Q: The target is a putative antitoxin of the TIGR02293 family from the Bacteroidota/Chlorobiota group, or possibly one domain of it: MSDSFNTENLSGAVQSAARKYEITPNNTLAMVQIAKDGMPASAFAELLHITGLTKDELAAVLGLSYKTVQRYEKENKRFNALNSEQLAKIIALYQKANEIFTDLNAFNRWLRKPAYGLGDQVPVSLLSTSGGIDLIREELIRIEYGALA

The starting design is a 94-residue minibinder: SRAETARRAAELLALLTAMLRSIKQQIDAVAAAGGGDEAKRIISILQDFQDSVYSILFKLRWERKLGRATGELVSELARSLRDAYRKFVRDLAQ

In silico complex, binder last:
């Protein structure tokens, strides 16, 4: 994990990735289509940059070795439906986080600490399943609505 | 009173939000000035404070969403903010 010095503005990278892969938040039909088509291996590299995860950490999130990801890249292979949905949902999660955090580096640090609204679970551990990513998104939505109360 | 508690919660929310804008601006300013060891130390201290303020903000927002932002909770979070600020000041002084 990158240490606490990262100060890069990540909002542009998130927006660029969402546009490149045609990710539309809150659009279930679009997410199904992305899973059917398969996300290209290049999406992995963009998520490494955005999330600050190590290559081994992100590969483990997908249930793959990094060597397998490298082979996908060399062979221009697309991820299967499950991994594609995970990647797309993580990008959409960052779009939502960008609405709540003025500094996505702080969001990246938040993901690695116990989260009050998730029963003190560490959110990064939930990225390995589509349901876990949904739980993090719902937590961000609850935080957002608390600002409106 | 419940009206007073709601007003105090709203005031704390506004303060936390304004502080986060200020902390981000300070991080950006220090980062723009150069990357020496002192700048790295100051950025780390600012980021620790930033994380504490987000934690307080999110707990307050979460409890407000649930209708559970009591006067006791608002007082507790205000004390937590004061403690985080004191730590921030101490860290900078070293």
């Amino acid at each position: 994990m990158s240490d606490s010095f990262n100060t890069e503005n990540l909002s542009g990278a998130v927006q660029s990735a969402a546009r490149k892969y045609e990710i539309t938040p809150n659009n279930t039909l679009a997410m199904v289509q992305i899973a059917k088509d398969g996300m290209p291996a290049s999406a992995f590299a963009e998520l490494l940059h955005i999330t600050g995860l190590t290559k081994d950490e992100l590969a483990a999130v997908l249930g793959l070795s990094y060597k397998t990801v490298q082979r996908y890249e060399k062979e221009n292979k697309r991820f299967n439906a499950l991994n594609s949905e995970q990647l797309a949902k993580i990008i959409a999660l960052y779009q939502k986080a960008n609405e709540i955090f003025t500094d996505l580096n702080a969001f990246n640090r938040w993901l690695r600490k116990p989260a009050y609204g998730l029963g003190d679970q560490v959110p990064v551990s939930l990225l390995s399943t589509s349901g876990g990513i949904d739980l993090i998104r719902e937590e961000l939505i609850r935080i957002e609505y608390g600002a409106l109360a | 009173s419940r009206a007073e508690t709601a007003r105090r919660a709203a005031e704390l929310l506004a303060l936390l939000t304004a502080m986060l804008r200020s902390i981000k601006q300070q991080i950006d300013a220090v980062a723009a000035a150069g990357g020496g060891d002192e700048a790295k130390r100051i950025i780390s201290i600012l980021q620790d404070f930033q994380d504490s303020v987000y934690s307080i903000l999110f707990k307050l927002r979460w409890e407000r969403k649930l209708g559970r932002a009591t006067g006791e909770l608002v007082s507790e979070l205000a004390r937590s903010l004061r403690d985080a600020y004191r730590k921030f000041v101490r860290d900078l002084a070293q």

Where do they meet?

A: Mostly along the binder's second helix. It runs from the target's F5 and T7, past charged D103, R109 and K113, across a hydrophobic patch of I100, F101, W110 and I143, and on to Y116 and the target's C-terminus. All structures here are computational predictions, and the outcomes are calculated from their interfaces rather than measured.

Q: Each trial is compared with the best design so far, the parent. What does Q50→N do?

A: The binder's Q50, on helix 2, hydrogen-bonds to target D103 and R109 and rests against D103 and A106. The variant underperforms in silico. N50 only grazes target T102, A106 and R109, probably because the same amide, on a side chain one carbon shorter, cannot reach its partners.

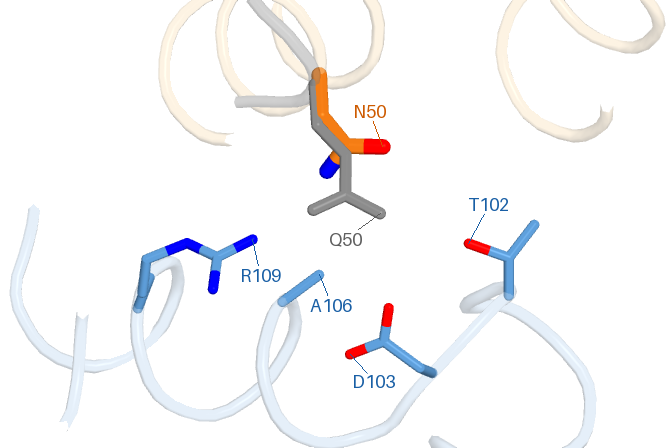
Q50→N beside target T102, D103, A106 and R109, with the old side chain gray, the new one orange and target residues blue. These views use one predicted model apiece and draw its polar contacts as dashes; the text follows the consensus of the predictions, so the two can differ.

Q: What about Q47→D together with K59→M?

A: Both are on helix 2. Q47 hydrogen-bonds to the target backbone at S4 and N6 and touches R109, while the binder's K59 lies against target Y116. Predicted binding is far weaker. The variant cannot be placed reliably on the target, so there are no contacts to explain the loss or divide the blame.

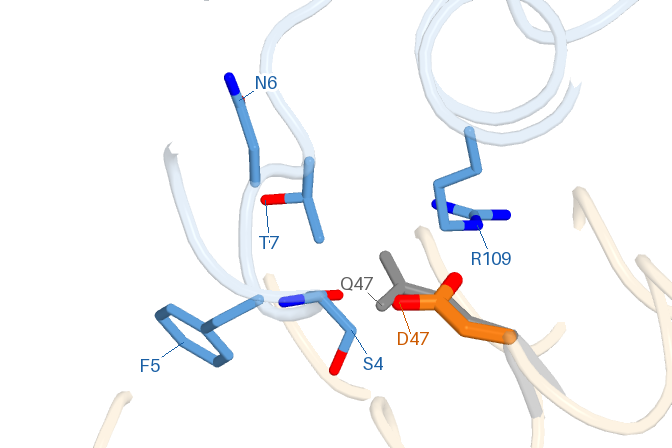
Q47→D, with the variant laid onto the parent's pose, near target S4, F5, N6, T7 and R109.

Q: How does I27→K fare?

A: I27, on helix 1, touches target T7. Predicted binding is essentially unchanged, and the parent stays. K27 forms a salt bridge with target D103 but also sits near the target's positive R109, so attraction and repulsion may cancel.

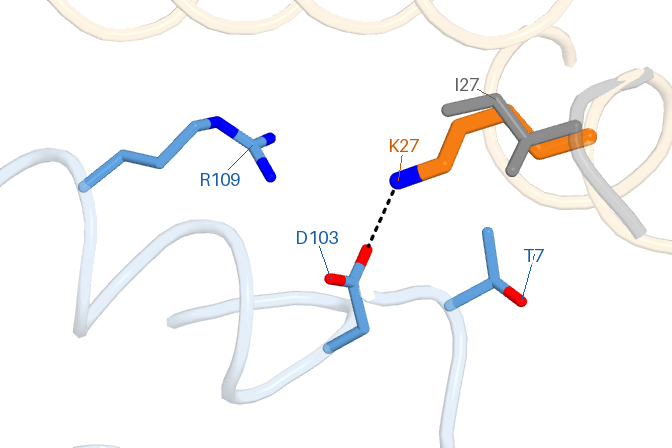
I27→K with target T7, D103 and R109.

Q: And K65→Y?

A: K65, on helix 2, only brushes target Y145 and G146. This substitution is predicted to strengthen binding greatly, and the variant becomes the parent. Y65 settles against target R142 and Y145. Its ring likely offers the arginine and tyrosine a broad, flat surface that a flexible, positive lysine cannot.

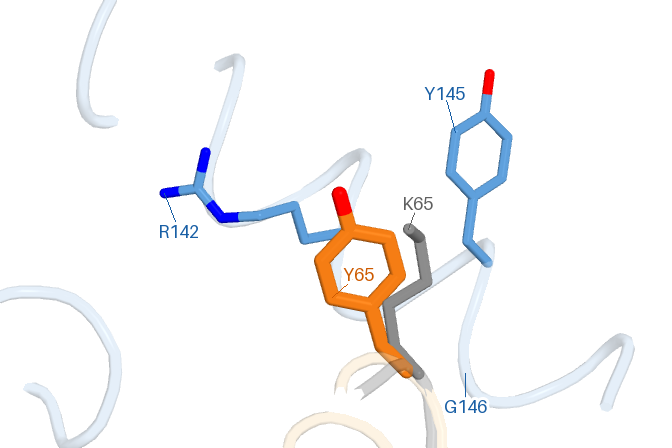
K65→Y with target R142, Y145 and G146.

Q: What happens with D51→Y?

A: D51, in the middle of helix 2, forms salt bridges with target R109 and K113. The substitution is expected to hurt badly. No dependable arrangement of the complex emerges, but a bulky neutral ring is plausibly a poor replacement for a small acid beside two positive charges.

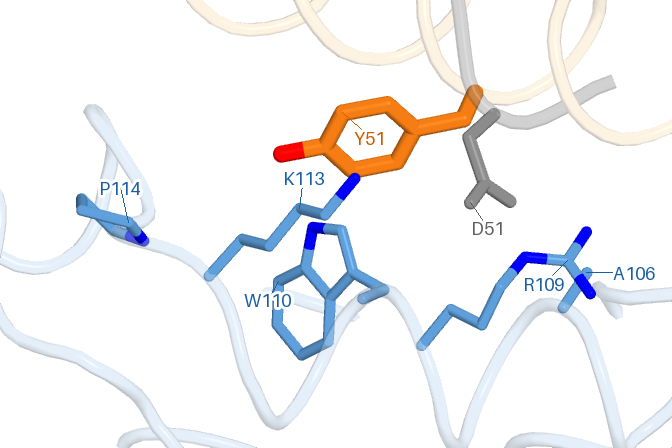
D51→Y with target A106, R109, W110, K113 and P114.

Q: What does Q47→F do?

A: In this parent, Q47 hydrogen-bonds to the backbone of target N6 and leans on R109. Predicted binding is weaker. F47 contacts target F5, T7 and R109, but that packing apparently does not repay the lost hydrogen bond.

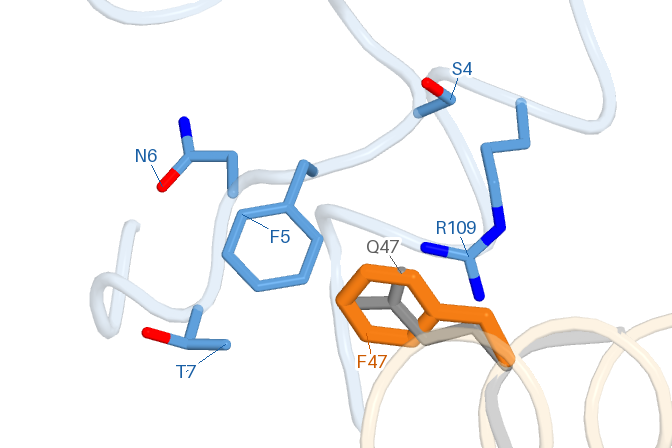
Q47→F with target S4, F5, N6, T7 and R109.

Q: And R8→E?

A: R8, on helix 1, has no lasting contact with the target. The variant performs about like the parent in silico and is not kept. E8 makes no lasting contact either, which is probably why reversing the charge matters so little.

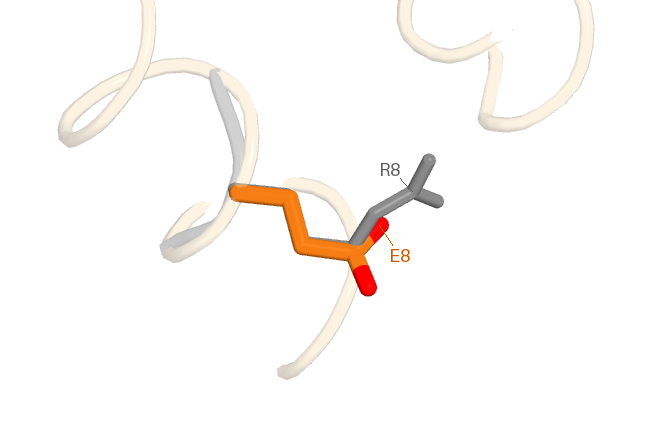
R8→E, with no target residue near enough to draw.

Q: How about Q50→F?

A: Q50 still hydrogen-bonds to target D103 and R109. The substitution is predicted to weaken binding severely, and it leaves the binder's placement uncertain. A phenyl ring can make neither hydrogen bond and may be too bulky for this polar spot.

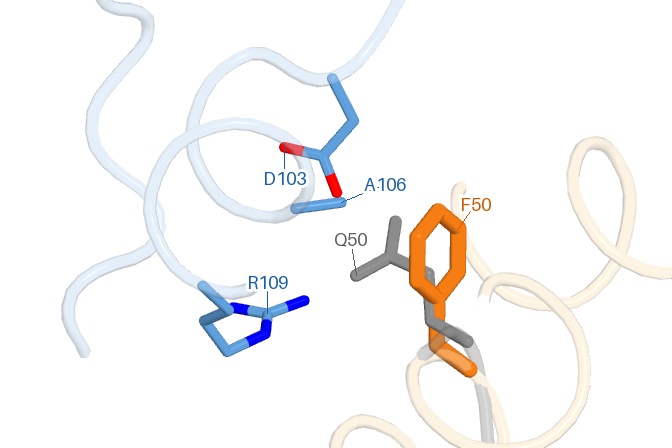
Q50→F with target D103, A106 and R109.

Q: What comes of I43→V with Y65→D?

A: I43, on helix 2, sits against target F5 and T7, and the binder's Y65 against target R142 and Y145. The pair underperforms in silico by a wide margin. V43 keeps only target T7, D65 scarcely reaches the ring's former partners, and the binder's R64 loses its hydrogen bond to the backbone of target G146. Both smaller side chains give up packing, so either or both could be responsible.

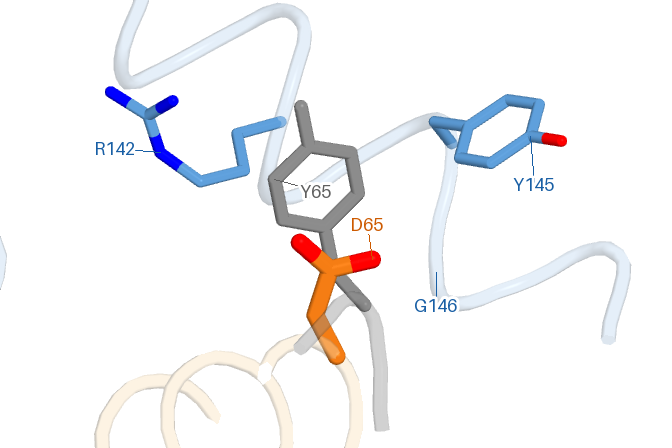
Y65→D with target R142, Y145 and G146.

Q: What about F58→E?

A: F58, on helix 2, nestles among target I100, F101, W110 and I143. Predicted binding is much weaker. E58 hydrogen-bonds to target W110 and touches Y116 and I143, but loses I100 and F101 and lies near the negative E139. The binder's R64 also stops resting on target A149. The likely cost is placing a charge on a hydrophobic patch, next to a like charge.

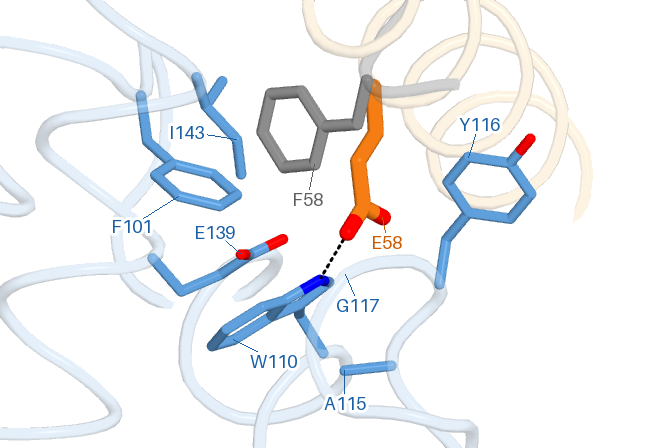
F58→E with target residues including F101, W110, Y116, E139 and I143.

Q: And R8→E combined with Q50→E?

A: R8 has no regular target partner, while Q50 hydrogen-bonds to target D103 and R109. The pair is expected neither to help nor to hurt, so the parent stands. E8 stays out of contact. E50 keeps the packing against target D103 and A106 and forms a salt bridge with R109, perhaps offset by repulsion from D103. Set beside asparagine and phenylalanine, this suggests the position needs a polar group at glutamine's length.

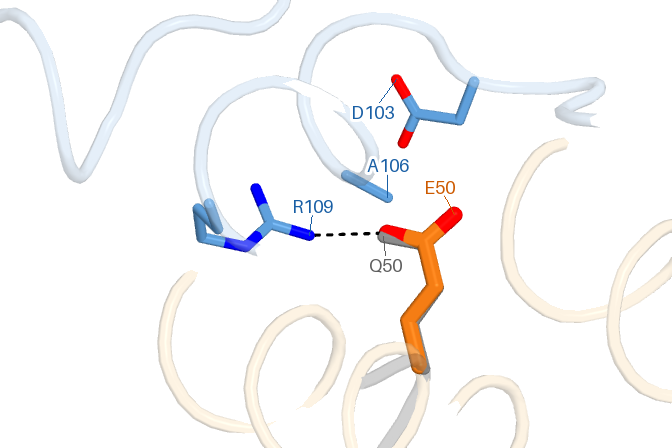
Q50→E with target D103, A106 and R109.

Q: What do L16→M and W62→H do together?

A: L16, on helix 1, makes no consistent target contact. W62, on helix 2, lies against target Y116, G117, E139 and R142. The variant outperforms the parent in silico, and both substitutions carry forward. H62 keeps those neighbors and makes a hydrogen bond to target E139, while M16 remains out of contact. The smaller polar ring may suit this partly charged spot, but neither substitution is tested alone. W62 also hydrogen-bonds to target E139 in the starting design, so that bond may not be the whole explanation.

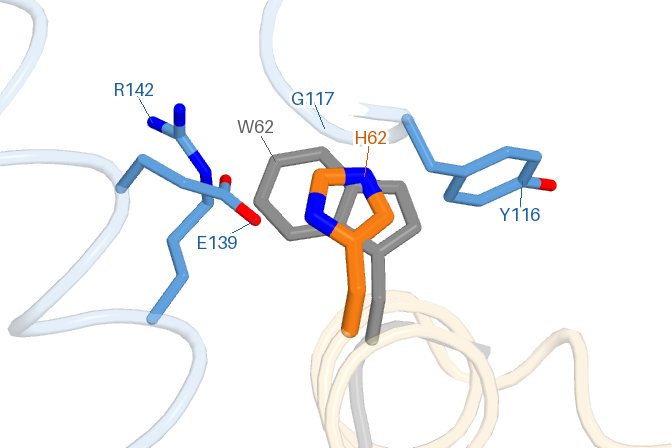
W62→H with target Y116, G117, E139 and R142.

Q: How does Q47→L with H62→G fare?

A: Q47 now hydrogen-bonds to the backbone of target F5 and touches R109, and the binder's H62 has the contacts just described. This pair is predicted to weaken binding sharply. L47 touches target F5 and R109 without the hydrogen bond, G62 drops out of the interface, and the binder's Q50 no longer presses against target D103. Both substitutions remove interactions, and glycine may also loosen the helix, so their shares cannot be separated.

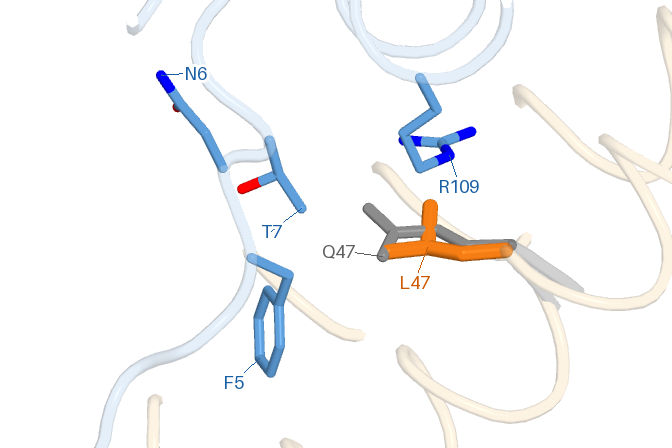
Q47→L with target F5, N6, T7 and R109.

Q: What about K59→A with Y65→F?

A: K59 touches target Y116, and Y65 touches target R142 and Y145. Predicted binding holds about level, and the parent is retained. A59 and F65 keep the same partners. This suggests that the ring matters more than the hydroxyl at position 65, and that lysine's charge is dispensable at 59.

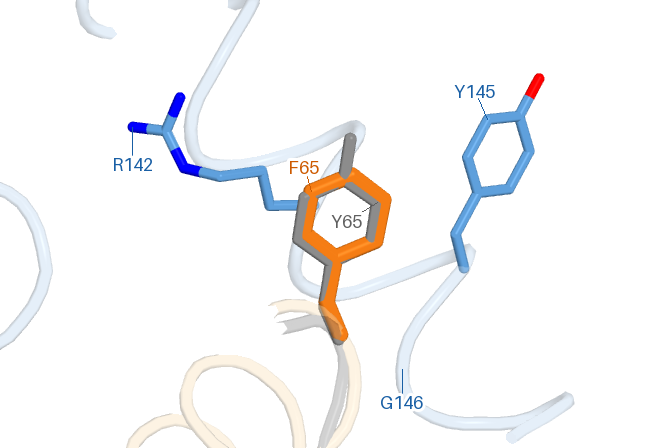
Y65→F with target R142, Y145 and G146.

Q: And I23→L with D91→E?

A: Neither I23, on helix 1, nor D91, on helix 3, consistently meets the target. The variant roughly ties with the parent in silico and is set aside. The new residues also stay clear of the target, and such conservative swaps probably disturb little.

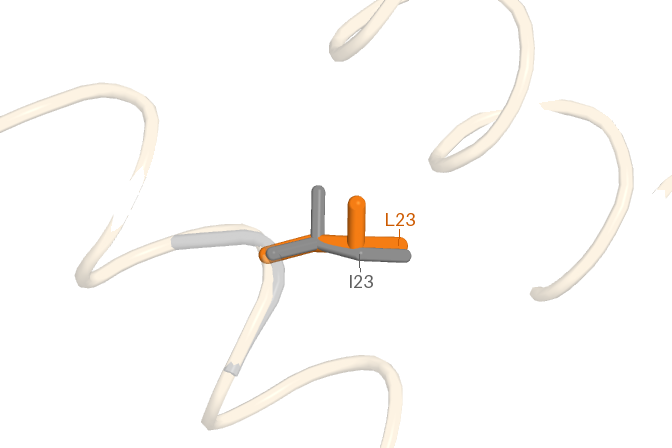
I23→L, with no target residue close enough to show.

Q: Which design is best overall?

A: The one carrying L16→M, W62→H and K65→Y: SRAETARRAAELLALMTAMLRSIKQQIDAVAAAGGGDEAKRIISILQDFQDSVYSILFKLRHERYLGRATGELVSELARSLRDAYRKFVRDLAQ

Its predicted binding is far stronger than the starting design's, and its interface is modeled with confidence.

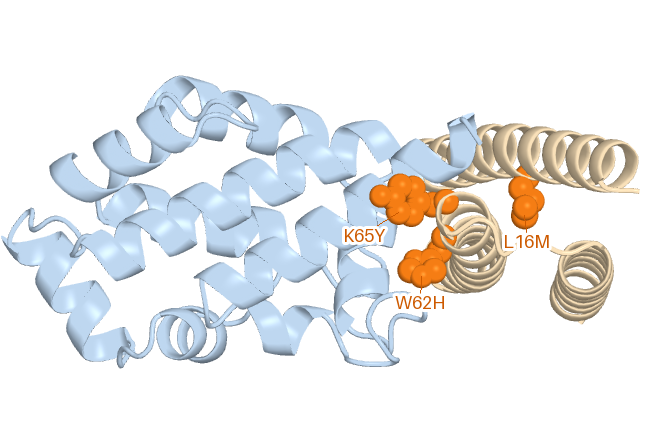
The whole final complex, with the target pale blue, the binder pale orange and side chains that differ from the start as orange spheres.

Q: What does this target want from a binder?

A: The predictions favor a helix that matches each stretch of the target's surface. In the polar stretch, that means glutamine at binder position 47 to hydrogen-bond to the target backbone, glutamine or glutamate at 50 to reach target R109, and aspartate at 51 to pair with target R109 and K113. Further along they favor rings: phenylalanine at 58 on the hydrophobic patch, histidine at 62 beside target E139 (seen only together with M16), and tyrosine or phenylalanine at 65 against target R142 and Y145. The binder's Y54, R61, E63 and R64 also make contacts, but no trial varies them.

The substitutions tried at binder positions 8, 23, 27 and 91 make little predicted difference. The predictions argue against shortening the side chain at 50, replacing the polar residues at 47, 50 or 51 with aromatic ones, and putting an acid at 58. Less certainly, since those substitutions come in pairs, they also argue against removing the rings at 62 and 65.